Engineer: The target is a DUF2934 family protein from Xanthomonadaceae: MDPAERQRRTRELARQIWETEGRPDGQELRHWGMAERLVEAEIAARALEQPANEGTAGEEDDRADA
The starting nanobody, numbered sequentially, is: QVQLVESGGGLVQPGGSLRLSCAASGSISSMLILGWYRQAPGEQRESVASMLLGGVLDYADSVKGRFTISRDNAKNTVALQMNSLKPEDTAVYYCHAFVLLRGRYVDYWGQGTQVTVSS

Co-folded model of the target and the binder:
Amino acid sequence: MDPAERQRRTRELARQIWETEGRPDGQELRHWGMAERLVEAEIAARALEQPANEGTAGEEDDRADA
Amino acid sequence: QVQLVESGGGLVQPGGSLRLSCAASGSISSMLILGWYRQAPGEQRESVASMLLGGVLDYADSVKGRFTISRDNAKNTVALQMNSLKPEDTAVYYCHAFVLLRGRYVDYWGQGTQVTVSS
């Protein structure tokens, strides 16, 4: 996925999460982080469907400390 | 279409525990976020605990260390273990699913289950 598409999907997801939560103030960083994690999971799922030369690259090692 | 049905709410004393359960109908494999919200009278609904696709968990600061979200994919259920309950936890708790359905983001909500923490 190219960087521009990744950013666009991340922004769309962050907006949707914000709407779902009732448009709270001051949560932009949290919503962006959640959206990034969802896009990462989507990319990983696509890679499993196409098992060519894949690697575990550049992941963030924060599992359940939010 | 996803339907969500909560159970396990009730009246409990401060310091007590409850376990909420949410049974989902339909496929939960496409769920991006699965979790719990709550709403007290006169308040806005707030996120309590969420499980993101990929296994990342998100808890409200007010419940960290006391509440635990878990999921059973085989039974299509999500649960919220609530320990050390306080009067301020009194609310209607809603099961929530955020899904990608045919290229669109869709929210599904349960009917809610009442949790009352009172002496």
């Amino acid at each position: 996925m190219d960087p521009a598409e990744r950013q666009r999907r991340t922004r769309e997801l962050a907006r949707q999460i914000w709407e779902t939560e009732g448009r709270p103030d001051g949560q932009e960083l949290r919503h962006w982080g959640m959206a990034e994690r969802l896009v990462e999971a989507e990319i990983a799922a696509r890679a499993l469907e196409q098992p060519a030369n894949e690697g575990t690259a550049g992941e963030e090692d924060d599992r359940a400390d939010a | 279409q996803v339907q969500l049905v909560e159970s396990g709410g009730g009246l409990v004393q401060p310091g007590g525990s409850l376990r909420l359960s949410c049974a989902a109908s339909g496929s939960i494999s496409s769920m991006l976020i699965l979790g719990w919200y709550r709403q007290a009278p006169g308040e806005q609904r707030e996120s309590v605990a969420s499980m993101l696709l990929g296994g990342v968990l998100d808890y409200a600061d007010s419940v960290k260390g006391r509440f635990t979200i878990s999921r059973d994919n085989a039974k299509n259920t999500v649960a919220l273990q609530m320990n050390s309950l306080k009067p301020e936890d009194t609310a209607v708790y809603y099961c929530h699913a955020f899904v990608l359905l045919r290229g669109r983001y869709v929210d599904y909500w349960g009917q809610g289950t009442q949790v009352t923490v009172s002496s």

Analyst: Every structure and binding change here is a computed prediction, not a measurement.

Engineer: The first step combines L32F, L52Q and L57F. Binder L32 in CDR1 rests on target L38, L52 in CDR2 on target M34 and L38, and L57 has no lasting contact. Is that favourable?

Analyst: No, it is predicted to be very unfavourable. The binder shifts: F32 meets target L38 and A41, while Q52 leaves L38 and hydrogen-bonds to target R37 and the M34 backbone. These bonds may not repay the lost hydrophobic packing, but no swap is isolated. The start remains the baseline.

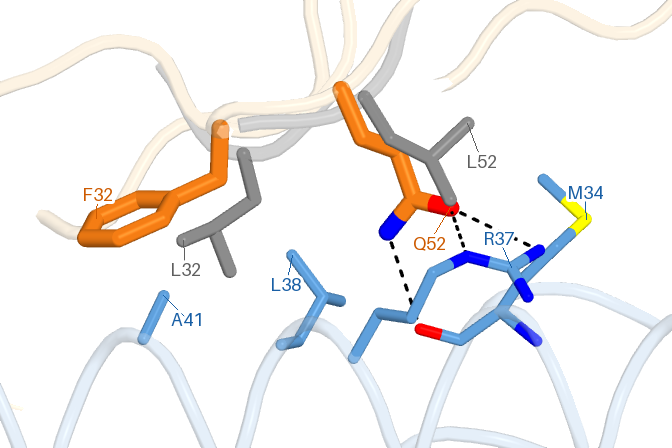
L52Q and L32F near target M34, R37, L38 and A41, the old binder overlaid on the new pose, with old side chains gray, new ones orange and target residues blue. Only one of the repeated predictions is pictured each time, with dashes for its possible hydrogen bonds; a bond that most other predictions lack is treated as absent in the text.

Engineer: Binder Y105 in CDR3 lies against target E12 and L13. Does Y105F make the binder less sticky?

Analyst: Yes, far less in the prediction, with no reliable binding arrangement. Only the hydroxyl is removed, so it seems to matter, though the starting contacts don't show why.

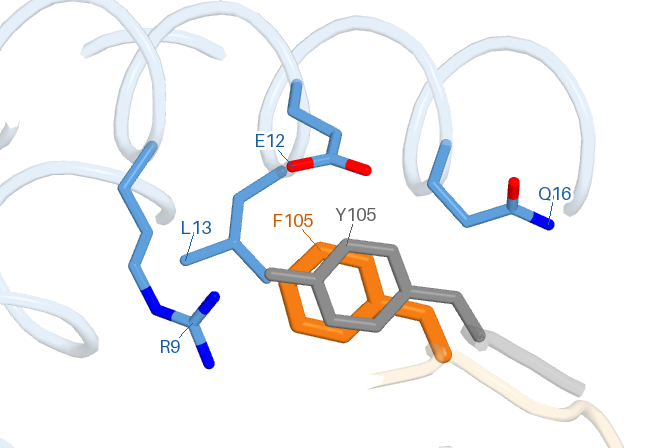
Y105F with target R9, E12, L13 and Q16.

Engineer: Do L52E, G54N and Y105N together weaken binding? L52 covers target M34 and L38, G54 in CDR2 grazes target A41, and Y105 meets target E12 and L13.

Analyst: Yes, predicted binding is much weaker, and the binder has no convincing placement. A charge against hydrophobic residues, a side chain replacing glycine and a lost ring could each contribute.

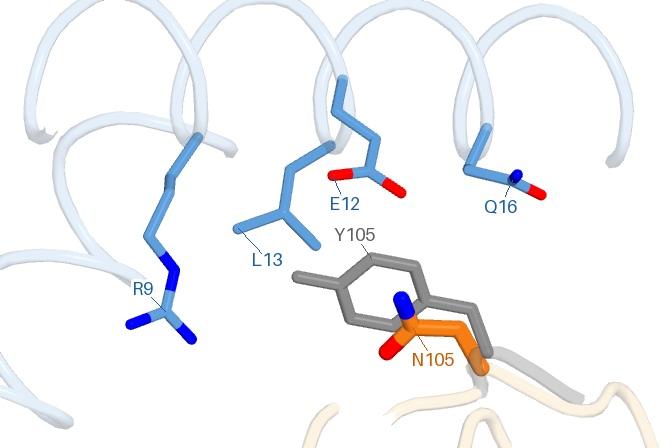
Y105N overlaid on the earlier pose, with target R9, E12, L13 and Q16.

Engineer: True or false: L57F alone, at a CDR2 position without lasting target contact, weakens binding.

Analyst: True, it is modelled as weaker. F57 finds no steady partner either, yet the binder moves. The contacts leave the loss unexplained.

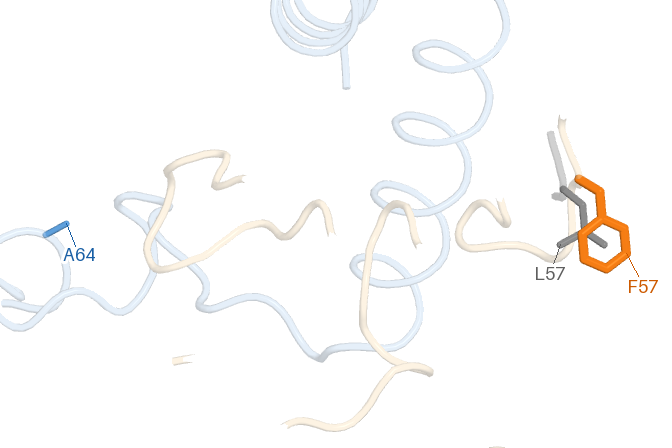
L57F with target A64.

Engineer: Binder D107 in CDR3 touches target T20 and hydrogen-bonds to it. Is D107N favourable?

Analyst: Yes, it is predicted to be favourable and becomes the baseline. N107 keeps the hydrogen bond, and the binder shifts so that its D58 meets target M34. A neutral amide may be easier to bury beside threonine than a charged carboxylate.

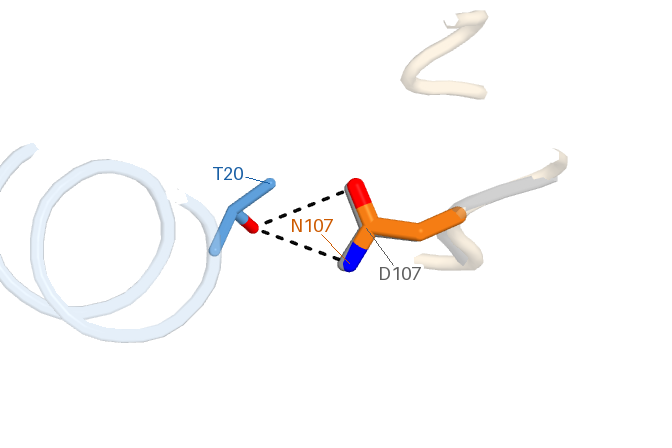
D107N with target T20.

Engineer: Binder L32 touches target L38; in CDR2, L53 touches target A41, and D58 salt-bridges to target R30 and contacts M34. Do L32Q, L53R and D58Y together reduce stickiness?

Analyst: Yes, greatly, in the model. Q32 still meets L38, R53 has no stable contact, and Y58 lies on R30 and M34 without the salt bridge. The binder shifts, and its Y105 leaves target E12 and Q16. The lost charge pair is one suspect among several.

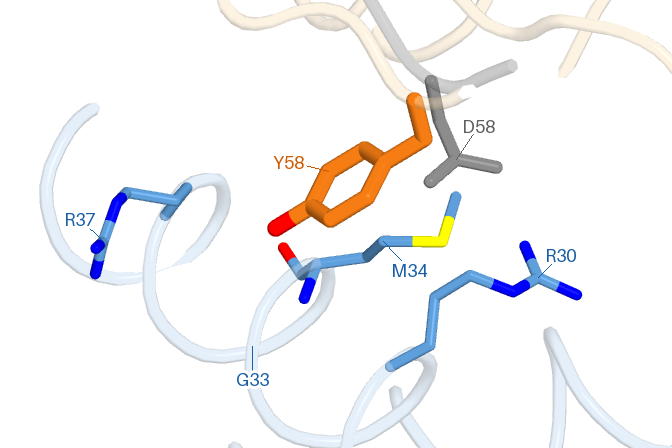
D58Y with target R30, G33, M34 and R37.

Engineer: Does L53F, replacing the leucine against target A41, make a weaker binder?

Analyst: Yes, a much weaker one is predicted. F53 reaches target A41 and A45, but binder D58 loses target M34. The rigid ring may disturb how CDR2 sits, despite touching more.

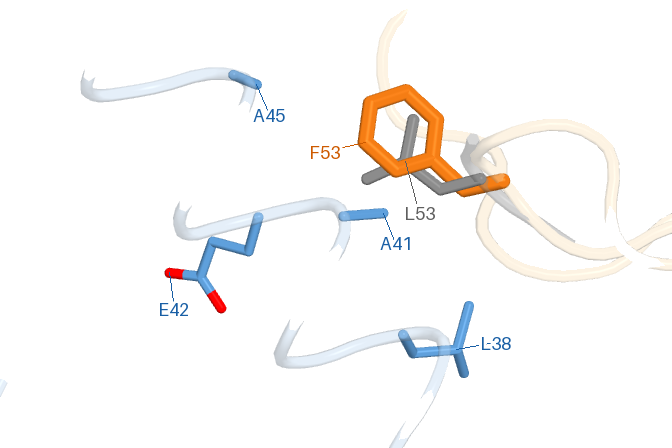
L53F with target L38, A41, E42 and A45.

Engineer: Binder D58 meets target R30 and M34, Y105 now meets target E12, L13 and Q16, and N107 bonds to target T20. True or false: D58V, Y105F and N107D together weaken binding.

Analyst: True, the predicted loss is large, with no trustworthy pose. The step removes a salt bridge, repeats a costly swap and reverses a helpful one, so all three may contribute.

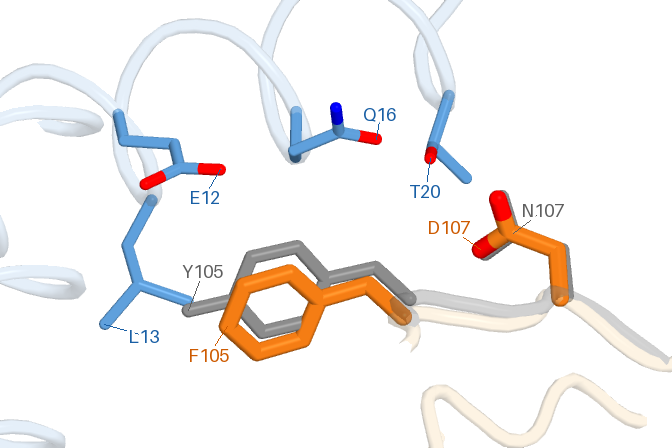
Y105F and N107D overlaid on the earlier pose, with target E12, L13, Q16 and T20.

Engineer: Binder F98 in CDR3 sits against target L13 and Q16. Is F98L favourable?

Analyst: No, it is computed to be strongly unfavourable. L98 only brushes L13 and loses Q16. Leucine is hydrophobic too, but apparently lacks the breadth to cover this stretch of helix.

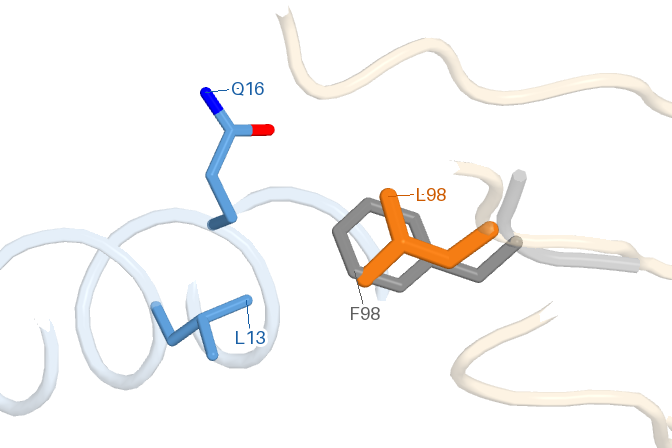
F98L with target L13 and Q16.

Engineer: Binder D58 pairs with target R30 and touches M34. Does D58N lower stickiness?

Analyst: Yes, the model makes it far less sticky. N58 keeps M34 but loses the salt bridge. Since the shape hardly changes, the negative charge is probably what counts. The same swap helped at binder position 107, where the partner is uncharged.

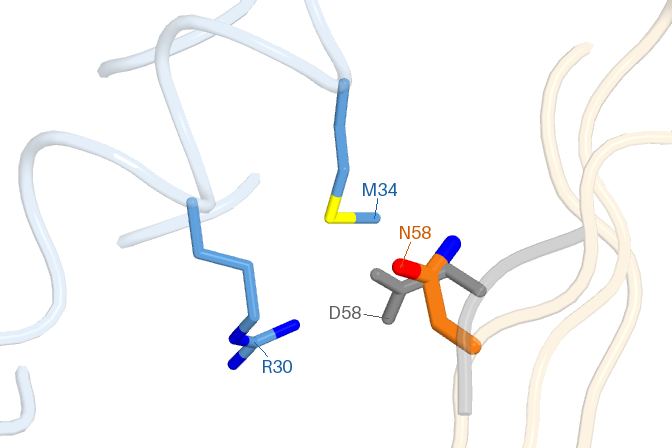
D58N with target R30 and M34.

Engineer: Is the binder weaker with L52W, where leucine rests on target M34 and L38?

Analyst: Yes, far weaker by prediction, and no credible complex emerges. Tryptophan may simply be too large for the space leucine fills.

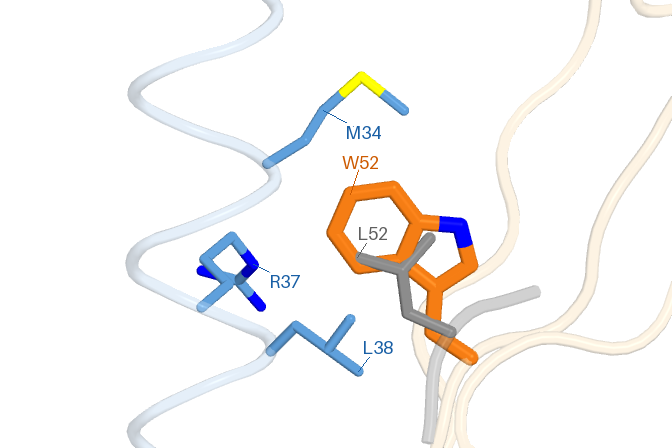
L52W with target M34, R37 and L38.

Engineer: True or false: G54I, at the glycine skimming target A41, weakens binding.

Analyst: True, expected binding falls sharply, and the binder's placement is uncertain. A branched side chain could crowd the target helix or prevent a backbone turn that glycine allows.

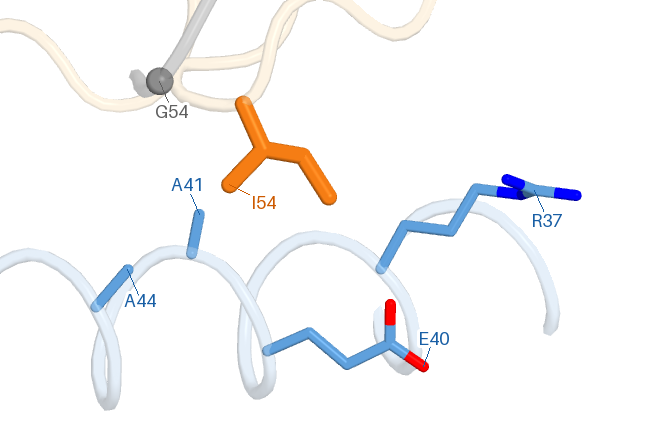
G54I with target R37, E40, A41 and A44.

Engineer: Is D58K favourable, replacing the aspartate that meets target R30 and M34?

Analyst: No, it is predicted to be very unfavourable, without a dependable pose. Lysine presumably turns attraction to R30 into repulsion, consistent with a need for negative charge here.

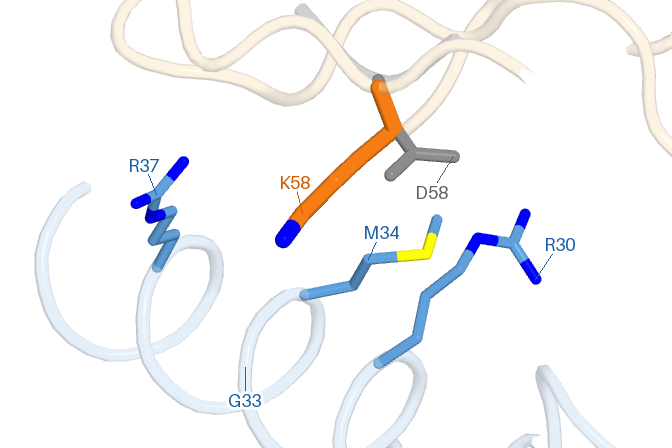
D58K overlaid on the earlier pose, with target R30, G33, M34 and R37.

Engineer: Binder V56 in CDR2 leans on target R37. Does V56D make it less sticky?

Analyst: Yes, it is modelled as less sticky, although D56 keeps the contact and adds a salt bridge to R37. That pairing may not repay the cost of stripping water from the carboxylate.

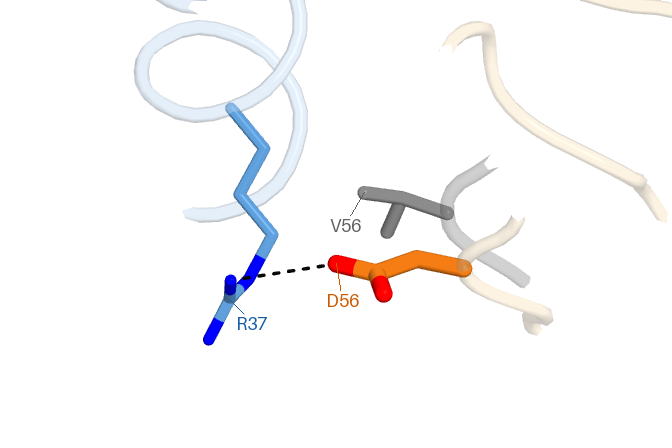
V56D with target R37.

Engineer: Does Y105I weaken binding? The tyrosine spans target E12, L13 and Q16.

Analyst: Yes, severely, according to the prediction. I105 keeps L13 and Q16 but misses E12, while binder Y37 loses target T20 and gains a hydrogen bond to E21. Taken with Y105F, this suggests that both tyrosine's reach and its polar tip matter.

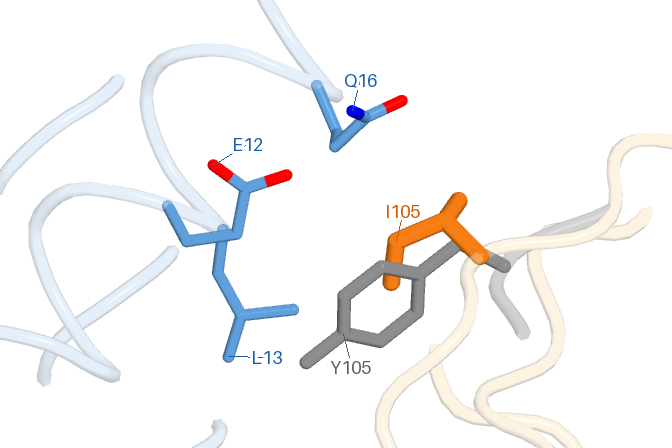
Y105I with target E12, L13 and Q16.

Engineer: True or false: N107S, replacing the amide bonded to target T20, weakens binding.

Analyst: True, it is predicted to be much weaker. S107 hardly reaches T20, and binder Y37, S47 and Y105 lose target T20, E21 and E12 respectively. Serine is probably too short for the bond that aspartate and asparagine both make.

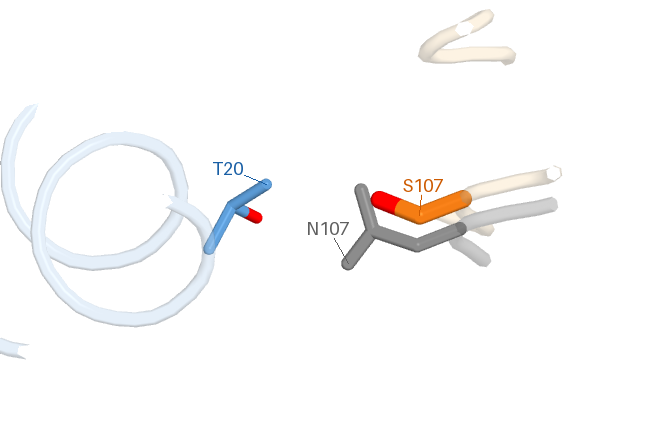
N107S with target T20.

Engineer: Are L34I, V56A and V99T favourable together? Binder V56 touches target R37, while L34 in CDR1 and V99 in CDR3 have no persistent contact.

Analyst: Yes, the model favours them, and all three join the baseline. A56 just brushes R37, and I34 and T99 still have no steady partners. The contacts don't explain the gain, and no single swap can take credit.

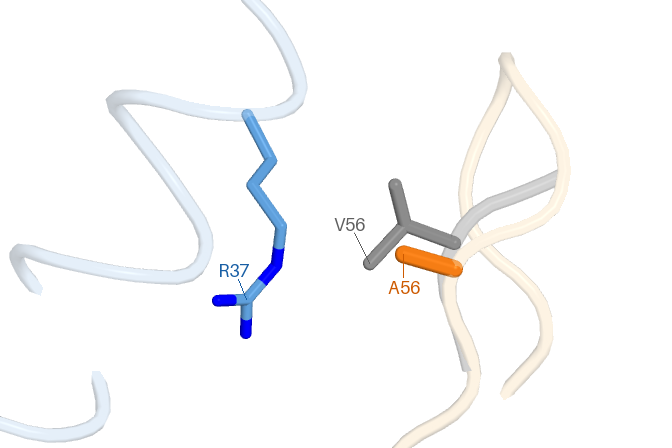
V56A with target R37.

Engineer: Does L53K, at the leucine against target A41, reduce stickiness?

Analyst: No, it is predicted to be stickier and becomes the baseline. K53 lightly touches target R37, L38 and A41, and binder A56 settles onto R37. Flexible lysine may let CDR2 sit better than phenylalanine does. Charge alone isn't an established cause, since arginine appeared here in a combination that fared badly.

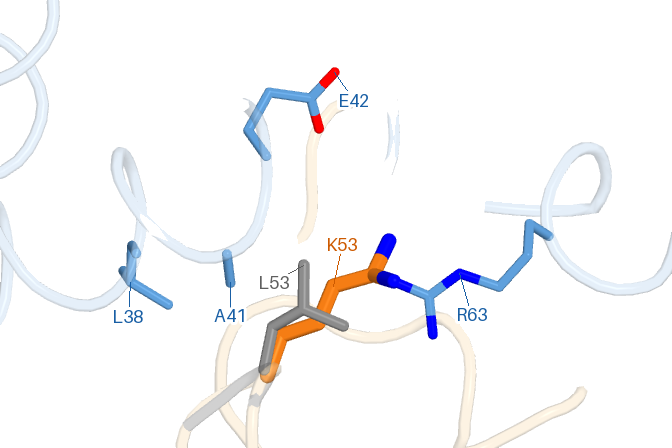
L53K with target L38, A41, E42 and R63.

Engineer: Binder G54 skims target A41, F98 covers target L13 and Q16, and Y105 covers those plus E12. Do G54R, F98I and Y105D together make a weaker binder?

Analyst: Yes, a far weaker one in the model, with no believable pose. Both aromatic rings and the glycine are gone, and D105 could repel target E12, but their shares can't be separated.

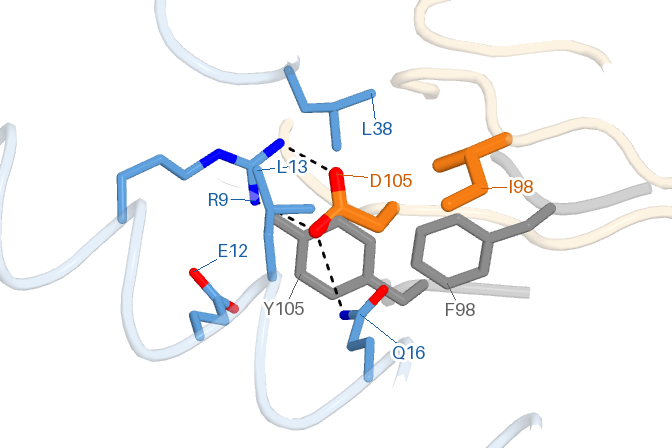
Y105D and F98I overlaid on the earlier pose, with target R9, E12, L13, Q16 and L38.

Engineer: Which design is best overall?

Analyst: The one carrying L34I, L53K, V56A, V99T and D107N. It is predicted to bind far better than the start, with a confidently modelled interface: QVQLVESGGGLVQPGGSLRLSCAASGSISSMLIIGWYRQAPGEQRESVASMLKGGALDYADSVKGRFTISRDNAKNTVALQMNSLKPEDTAVYYCHAFTLLRGRYVNYWGQGTQVTVSS

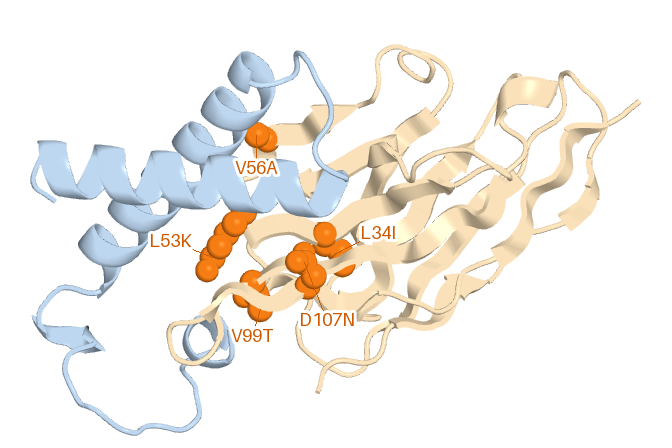
The whole final complex, with the target pale blue, the binder pale orange and side chains that differ from the start as orange spheres.

Engineer: What does this target want from a binder?

Analyst: The predictions favour well-fitted hydrophobic side chains on its helices: binder L32, I33 and L52 around target L38, with I33 reaching I17 and L52 reaching M34 and R37. They favour the aromatic pair F98 and Y105 over target L13 and Q16, with the tyrosine extending to E12.

Target R30 is best met by a negative charge at binder 58, and target T20 by a neutral amide at binder 107. Binder H96 and framework residues Y37, R45, S47 and W109 surround target T20 and E21, though their importance is untested. In CDR2, the predictions favour lysine at 53 and glycine at 54, and accommodate alanine at 56.

They argue against aromatic bulk at binder 52, 53 or 57, an acid at 56, shortening 107, and replacing G54, D58, F98 or Y105. An extra contact, even a salt bridge, does not by itself improve predicted binding.